User: The target is lactoylglutathione lyase from Agaricales.

Target sequence: MPRTEETASFKFNHTMLRVKDAKVSLDFYQNIIGMDLLSVRKFDDFTLYFLAFNHDGRELTDDEKAASRFSREGVLELTHNHGTENDPEFKGYANGNTDPGRGFGHIALAVDDVEKACERFDQLGVQFKKRPTDGKMRHIAFILDPDGYWIEIVPNKLTL

Starting binder: GPFRVEDLPPAYRERLRRAYEANRKALLKALAGGGDATEDDRERLAILVELVRNMAGSDLTSSEAEILARLASWFERN

Predicted complex (target, then binder):
């Protein structure tokens, strides 16, 4: 049964992506996409980075960012296994959008103006999988992050 | 240190190439001593400089003019 007392407090907290080079991915998600870095958890073999958009109307302190990691929805987790950025034998992570190994498809960002966002992405050298002018879905786009993961760009107010 | 495209990770070089191509007209016009730089031209050049500074980090010593000249030298040659 949906919406029971047992599940009333549940949130869809985050999605995790493995990244080859954390420096490159952090630059992309912070400087191109515009997310804030909420917290970093460093372990012996890997480091975790948690990011989210700041829609709180003010700047948050580092402590507030870290405390909010599990209390909000729409968090992106990046997992960097150490050494992948310097390993010439490592060919990158699969993204689920090619055969064999289809699976996880994409994440999505809602934006106020898809065409304007895509103009900015183009000027910043972001790679597109699908531009807004391609095909029949002319009000959306797909871009690629540094690891080739698909990101769908959709309007905040979709008119069907 | 001074800016060099070949010092960047491969993923950065590919993104920078795409950004260079998107802004190429404005950059080459400016380097040839273009007289009528538009606001759009200035914004495009600022984008390229900001990208390089974010990619290269805080130890980068090159000026804006030097960054732009090195971008054109590299990508027109390669």
């Amino acid at each position: 049964m949906p919406r029971t007392e047992e599940t009333a407090s549940f949130k869809f907290n985050h999605t995790m992506l493995r990244v080859k080079d954390a420096k490159v991915s952090l630059d992309f998600y912070q400087n191109i996409i515009g997310m804030d870095l909420l917290s970093v958890r460093k372990f012996d073999d890997f480091t975790l980075y948690f990011l989210a958009f700041n829609h709180d109307g003010r700047e948050l302190t580092d402590d507030e960012k870290a405390a909010s990691r599990f209390s909000r929805e729409g968090v992106l987790e990046l997992t960097h296994n150490h050494g992948t950025e310097n390993d010439p034998e490592f060919k990158g992570y699969a993204n689920g959008n090619t055969d064999p190994g289809r699976g996880f498809g994409h994440i999505a960002l809602a934006v106020d103006d898809v065409e304007k966002a895509c103009e900015r992405f183009d000027q910043l050298g972001v790679q597109f999988k699908k531009r807004p002018t391609d095909g029949k879905m002319r009000h959306i786009a797909f871009i690629l992050d540094p690891d080739g993961y698909w990101i769908e760009i959709v309007p905040n107010k979709l008119t069907l | 240190g001074p800016f060099r495209v070949e010092d960047l990770p491969p993923a950065y070089r590919e993104r920078l190439r795409r950004a260079y191509e998107a802004n190429r007209k404005a950059l080459l016009k400016a380097l040839a001593g273009g007289g009528d730089a538009t606001e759009d031209d200035r914004e495009r050049l600022a984008i390229l400089v900001e990208l390089v500074r974010n990619m290269a980090g805080s130890d980068l010593t090159s000026s804006e003019a030097e960054i732009l000249a090195r971008l054109a030298s590299w990508f027109e040659r390669n």

Advisor: All structures and outcomes here are computed predictions, not laboratory measurements.

User: Does substituting the binder's arginine 15 to asparagine, alanine 22 to tyrosine and asparagine 54 to threonine make it less effective?

Advisor: Yes, it is predicted to be far less effective, with no reliable pose. In the parent, Arg15 on the first helix forms a salt bridge with target Asp27 and rests against Ile32 and Gly125. Short, neutral asparagine cannot replace that charge, though the other substitutions may contribute.

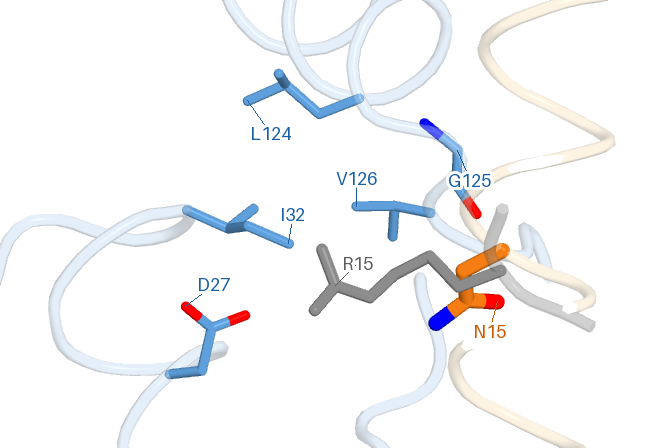
Arginine 15 to asparagine near target Asp27 and Ile32, with the old side chain gray, the new one orange and target residues blue. Each close-up shows one of several predicted models, with close polar atoms joined by dashes; the discussion ignores those that don't recur across predictions.

User: What happens to binding with tyrosine 12 to histidine?

Advisor: It likely rises sharply. Both rings lie against target Val24 and Asp27, but histidine adds a hydrogen bond to Asp27. A smaller polar side chain may suit this acidic spot. This mutant becomes the parent.

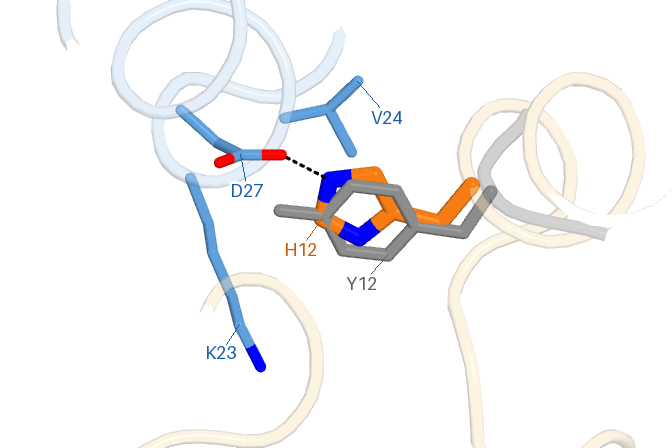
Tyrosine 12 to histidine, near target Val24 and Asp27.

User: Is the binder worse than the parent after asparagine 54 to leucine?

Advisor: Yes, it is predicted to bind far worse. This second-helix position still touches target Asn31, but the binder's His12 loses its hydrogen bond. Leucine may be a poor match for a polar neighbor.

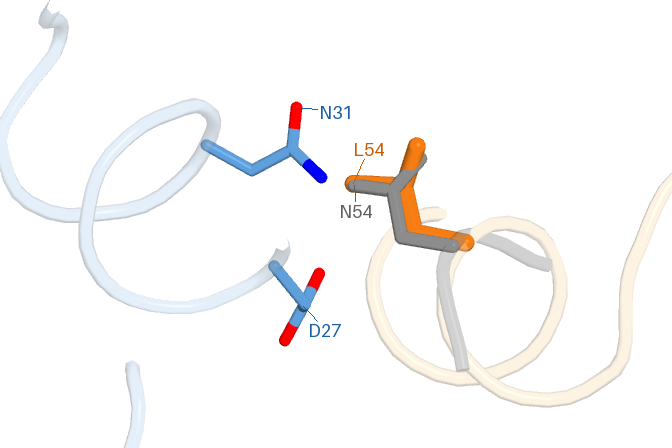
Asparagine 54 to leucine, near target Asp27 and Asn31.

User: Is binding lower or higher after alanine 11 to proline, alanine 19 to valine and leucine 51 to arginine?

Advisor: Much lower in the prediction, which finds no dependable arrangement. The parent's Ala11 touches target Val24, while Ala19 and Leu51 meet Leu124. Added bulk and charge could disrupt that hydrophobic contact, but no single substitution can be blamed.

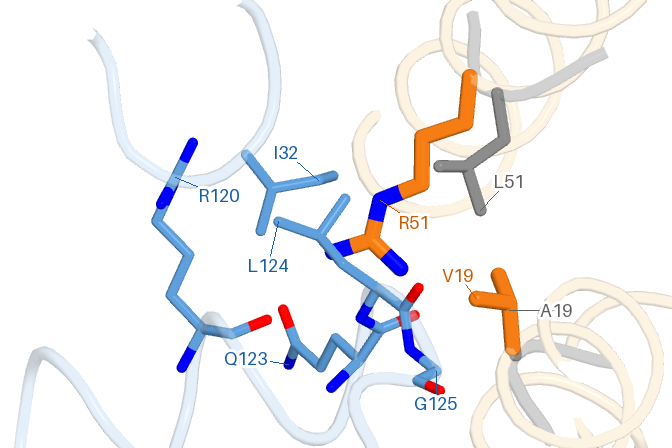
Leucine 51 to arginine and alanine 19 to valine, overlaid on the parent's pose near target Leu124.

User: Does histidine 12 to asparagine leave binding unchanged?

Advisor: Yes, predicted binding is about the same, and the parent keeps histidine. Asparagine touches target Val24 but gives up Asp27. The hydrogen bond thus seems dispensable, and histidine's advantage over tyrosine may owe more to size.

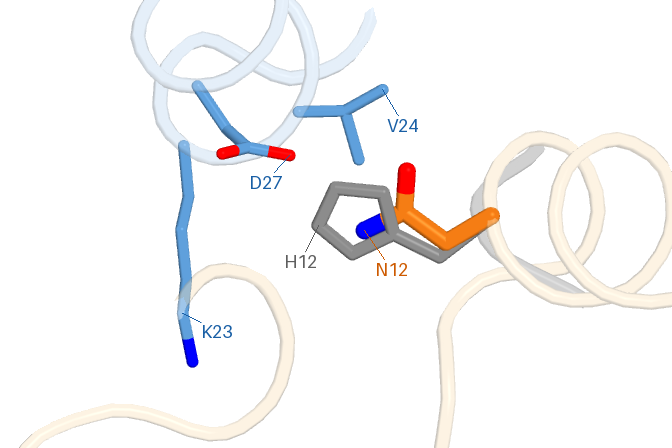
Histidine 12 to asparagine, near target Val24 and Asp27.

User: Do alanine 11 to phenylalanine, leucine 51 to phenylalanine and asparagine 54 to threonine make the binder less effective?

Advisor: Yes, far less, by prediction. The binder's Phe11 reaches target Pro146 as well as Val24, and Ala22 settles against Asp122. However, Phe51 only grazes Leu124, Thr54 only grazes Asp27 and Asn31, and His12 loses its hydrogen bond. The new contacts apparently do not compensate.

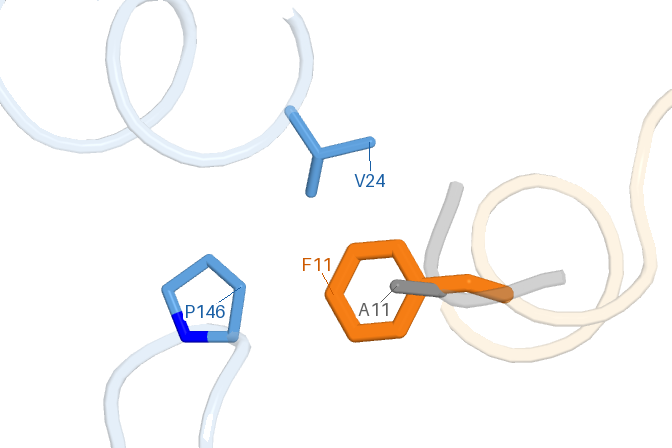
Alanine 11 to phenylalanine, near target Val24 and Pro146.

User: What happens with histidine 12 to aspartate, arginine 15 to valine and arginine 18 to lysine?

Advisor: Binding likely drops steeply, and the pose becomes uncertain. Valine cannot keep Arg15's salt bridge or its hydrogen bond to the target's Leu124 backbone. Aspartate may repel target Asp27, and lysine may not reproduce Arg18's bond to the Gly125 backbone. Their effects cannot be separated.

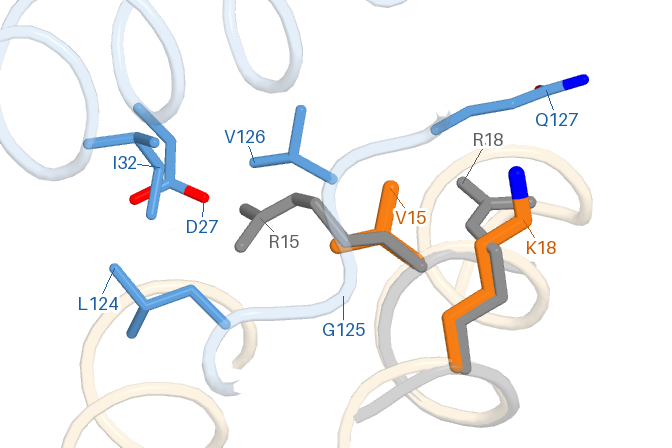
Arginine 15 to valine and arginine 18 to lysine, overlaid on the parent's pose near target Asp27 and Gly125.

User: Is the binder worse after leucine 51 to phenylalanine alone?

Advisor: Yes, far worse in the model. The ring keeps leucine's contact with target Leu124 and adds Asn31, so lost contacts do not explain it. A rigid aromatic group may be too bulky here.

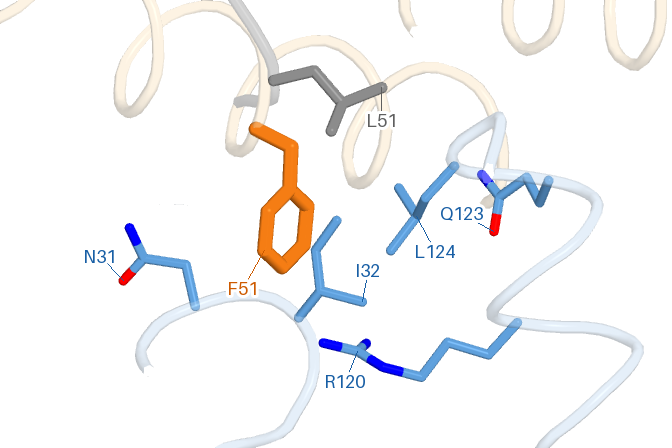
Leucine 51 to phenylalanine, near target Asn31 and Leu124.

User: Is binding lower or higher after arginine 44 to glutamine, leucine 51 to glutamate and methionine 55 to phenylalanine?

Advisor: Predicted binding is much lower, without a trustworthy pose. The parent's Arg44 only brushes target Gln123, and Met55 brushes Lys23 and Asp27. A charge beside hydrophobic target Leu124 makes Glu51 a plausible cause, though it is not isolated.

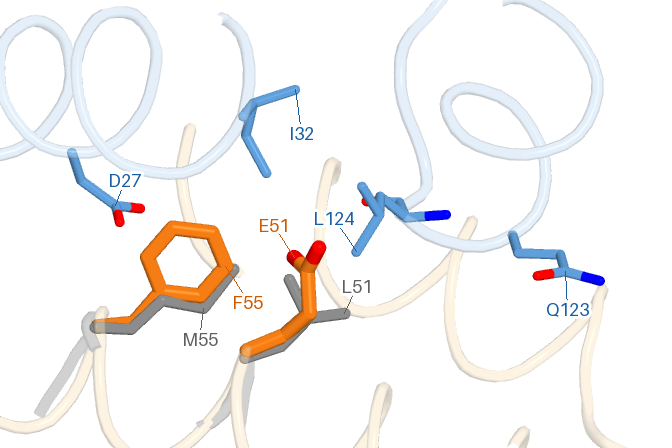
Leucine 51 to glutamate and methionine 55 to phenylalanine, overlaid on the parent's pose near target Asp27 and Leu124.

User: Does arginine 18 to glutamine leave binding unchanged?

Advisor: No, it is expected to fall sharply. Arginine lies along the target's loop at Gly125 and Gln127 and hydrogen-bonds to the Gly125 backbone. Glutamine merely touches Gly125, suggesting that arginine's reach and hydrogen-bond donors matter.

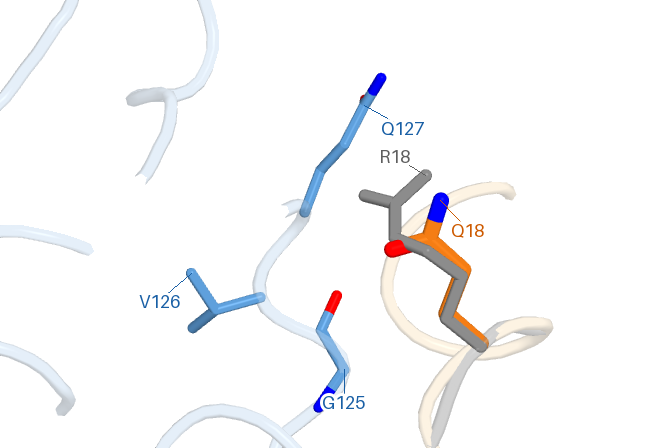
Arginine 18 to glutamine, near target Gly125 and Gln127.

User: Do arginine 18 to alanine, asparagine 23 to serine and arginine 44 to tyrosine make the binder less effective?

Advisor: Yes, far less in the prediction, with no convincing placement. Alanine cannot make Arg18's bond to the target loop, and serine may be too short for Asn23's bond to the target's Gln123 backbone. Tyr44's share is unknown.

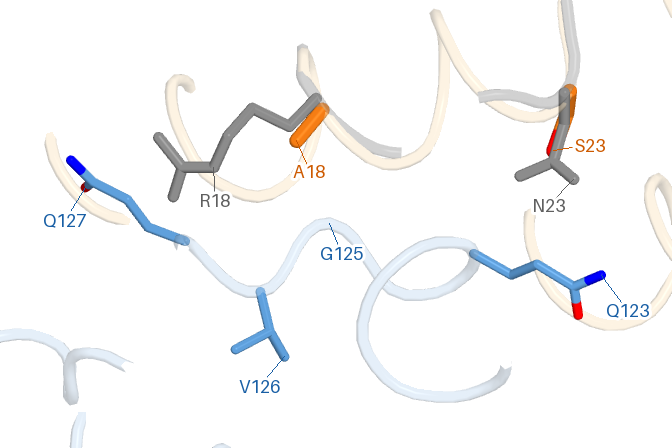
Arginine 18 to alanine and asparagine 23 to serine, overlaid on the parent's pose near target Gln123 and Gly125.

User: What happens with alanine 22 to glycine, leucine 51 to glutamine and asparagine 54 to isoleucine?

Advisor: Binding likely falls a long way, and no clear pose emerges. Glycine may loosen the first helix, while the other substitutions put a polar group by target Leu124 and a hydrophobic one by Asn31. Any could contribute.

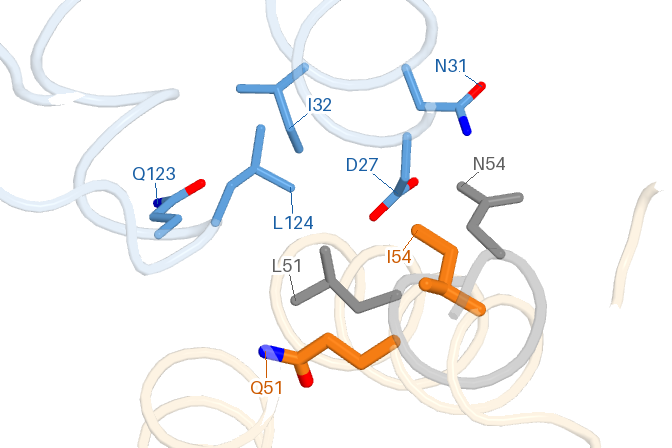
Asparagine 54 to isoleucine and leucine 51 to glutamine, overlaid on the parent's pose near target Asn31 and Leu124.

User: Is the binder worse after alanine 11 to asparagine, arginine 15 to glutamine and methionine 55 to tyrosine?

Advisor: Yes, it is modelled as far worse, and its position is unresolved. Glutamine cannot form Arg15's salt bridge with target Asp27, although a polar group by Val24 or a ring by Lys23 could also matter.

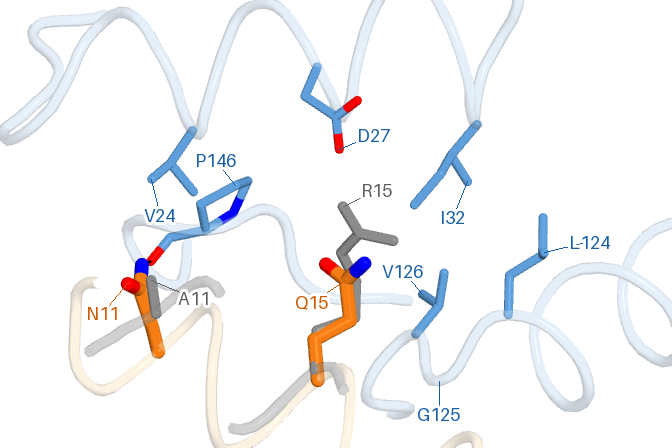
Arginine 15 to glutamine and alanine 11 to asparagine, near target Val24 and Asp27.

User: Is binding lower or higher after glutamate 43 to lysine, leucine 51 to alanine and alanine 65 to serine?

Advisor: Predicted binding is higher, and this mutant becomes the parent. Binder positions 43 and 65, on the second and third helices, make no lasting target contact before or after. Ala51 only skims target Leu124, and Arg18 stops packing against Gln127. The contacts do not explain the gain, and no one substitution earns the credit.

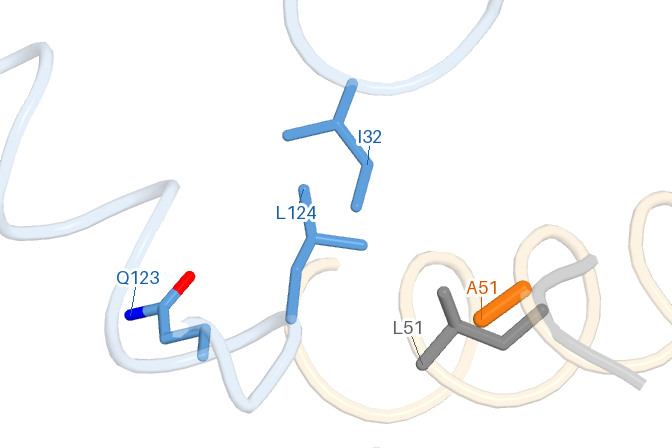
Leucine 51 to alanine, near target Ile32 and Leu124.

User: Does alanine 19 to arginine leave binding unchanged?

Advisor: No, computed binding drops greatly, with no credible pose. Alanine's methyl group sits against target Leu124, where there is probably little room for a long, charged side chain.

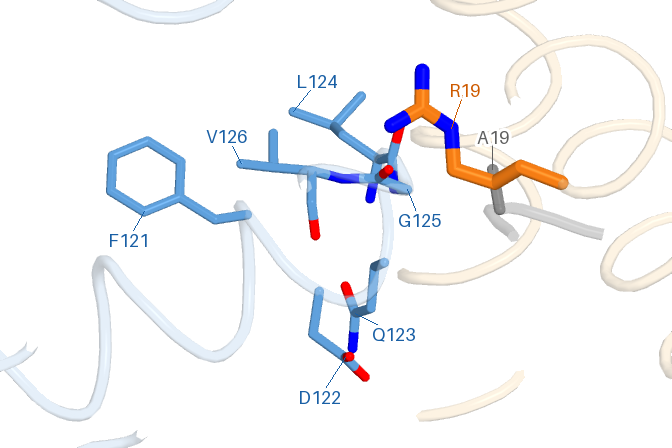
Alanine 19 to arginine, overlaid on the parent's pose near target Gln123 and Leu124.

User: Does asparagine 54 to proline make the binder less effective?

Advisor: Yes, it is predicted to be less effective. Proline keeps target Asn31 and adds Asp27, but the binder's His12 no longer packs against Asp27, nor Arg44 against Gln123. Proline lacks asparagine's polar side chain and may distort the helix.

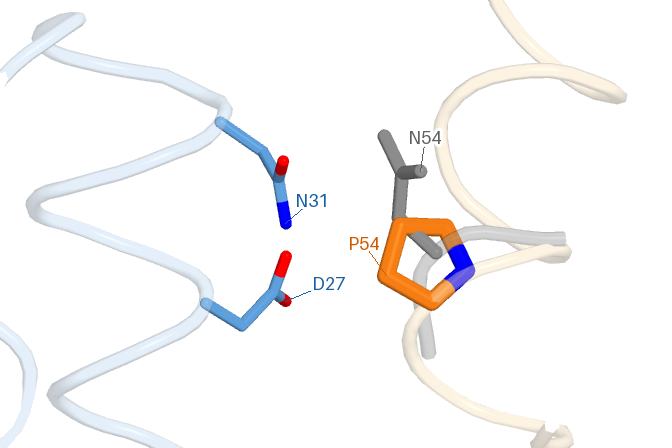
Asparagine 54 to proline, near target Asp27 and Asn31.

User: What happens with arginine 15 to tyrosine?

Advisor: Binding likely plunges, leaving no reliable pose. This lone substitution shows the design's dependence on Arg15, presumably because a neutral ring cannot both pair with target Asp27 and bond to the Leu124 backbone.

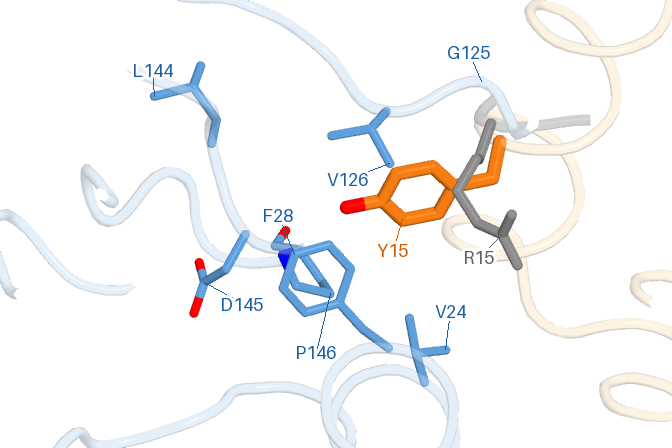
Arginine 15 to tyrosine, near target Val24, Phe28 and Gly125.

User: Which design is best overall?

Advisor: The one carrying tyrosine 12 to histidine, glutamate 43 to lysine, leucine 51 to alanine and alanine 65 to serine. It is predicted to bind far better than the starting binder, with a confidently modelled interface.

Final sequence: GPFRVEDLPPAHRERLRRAYEANRKALLKALAGGGDATEDDRKRLAILVEAVRNMAGSDLTSSESEILARLASWFERN

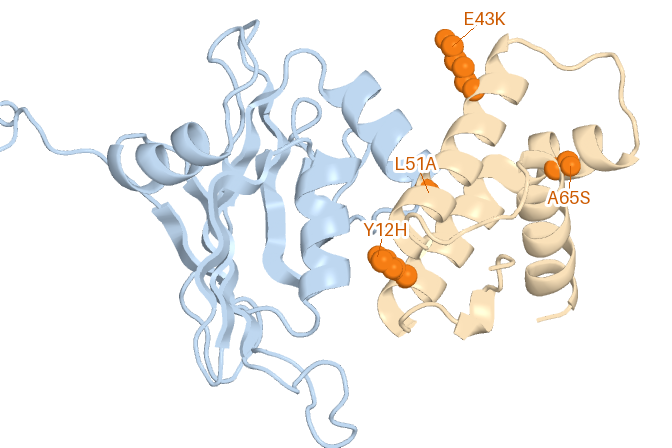
The final complex, with the target pale blue, the binder pale orange and substituted side chains as orange spheres.

User: What does this target want from a binder?

Advisor: The predictions favor two arginines on the first helix: Arg15 for target Asp27 and the Leu124 backbone, and Arg18 for hydrogen bonds to Gly125 and Gln127. They favor a modest polar residue at binder position 12 beside target Val24, histidine or asparagine, and a small one at 19 against Leu124. Asparagine is preferred at 54, facing target Asn31.

In supporting roles, the binder's Pro9 and Ala11 cover target Val24, Asn23 bonds to the Gln123 backbone, Arg44 touches Gln123, and Ile47 meets Gln123 and Leu124. Binder position 51 accepts leucine or, in the best combination, alanine.

The predictions argue against replacing Arg15 or Arg18, crowding target Leu124 with bulky or charged side chains at 19 or 51, and putting leucine or proline at 54.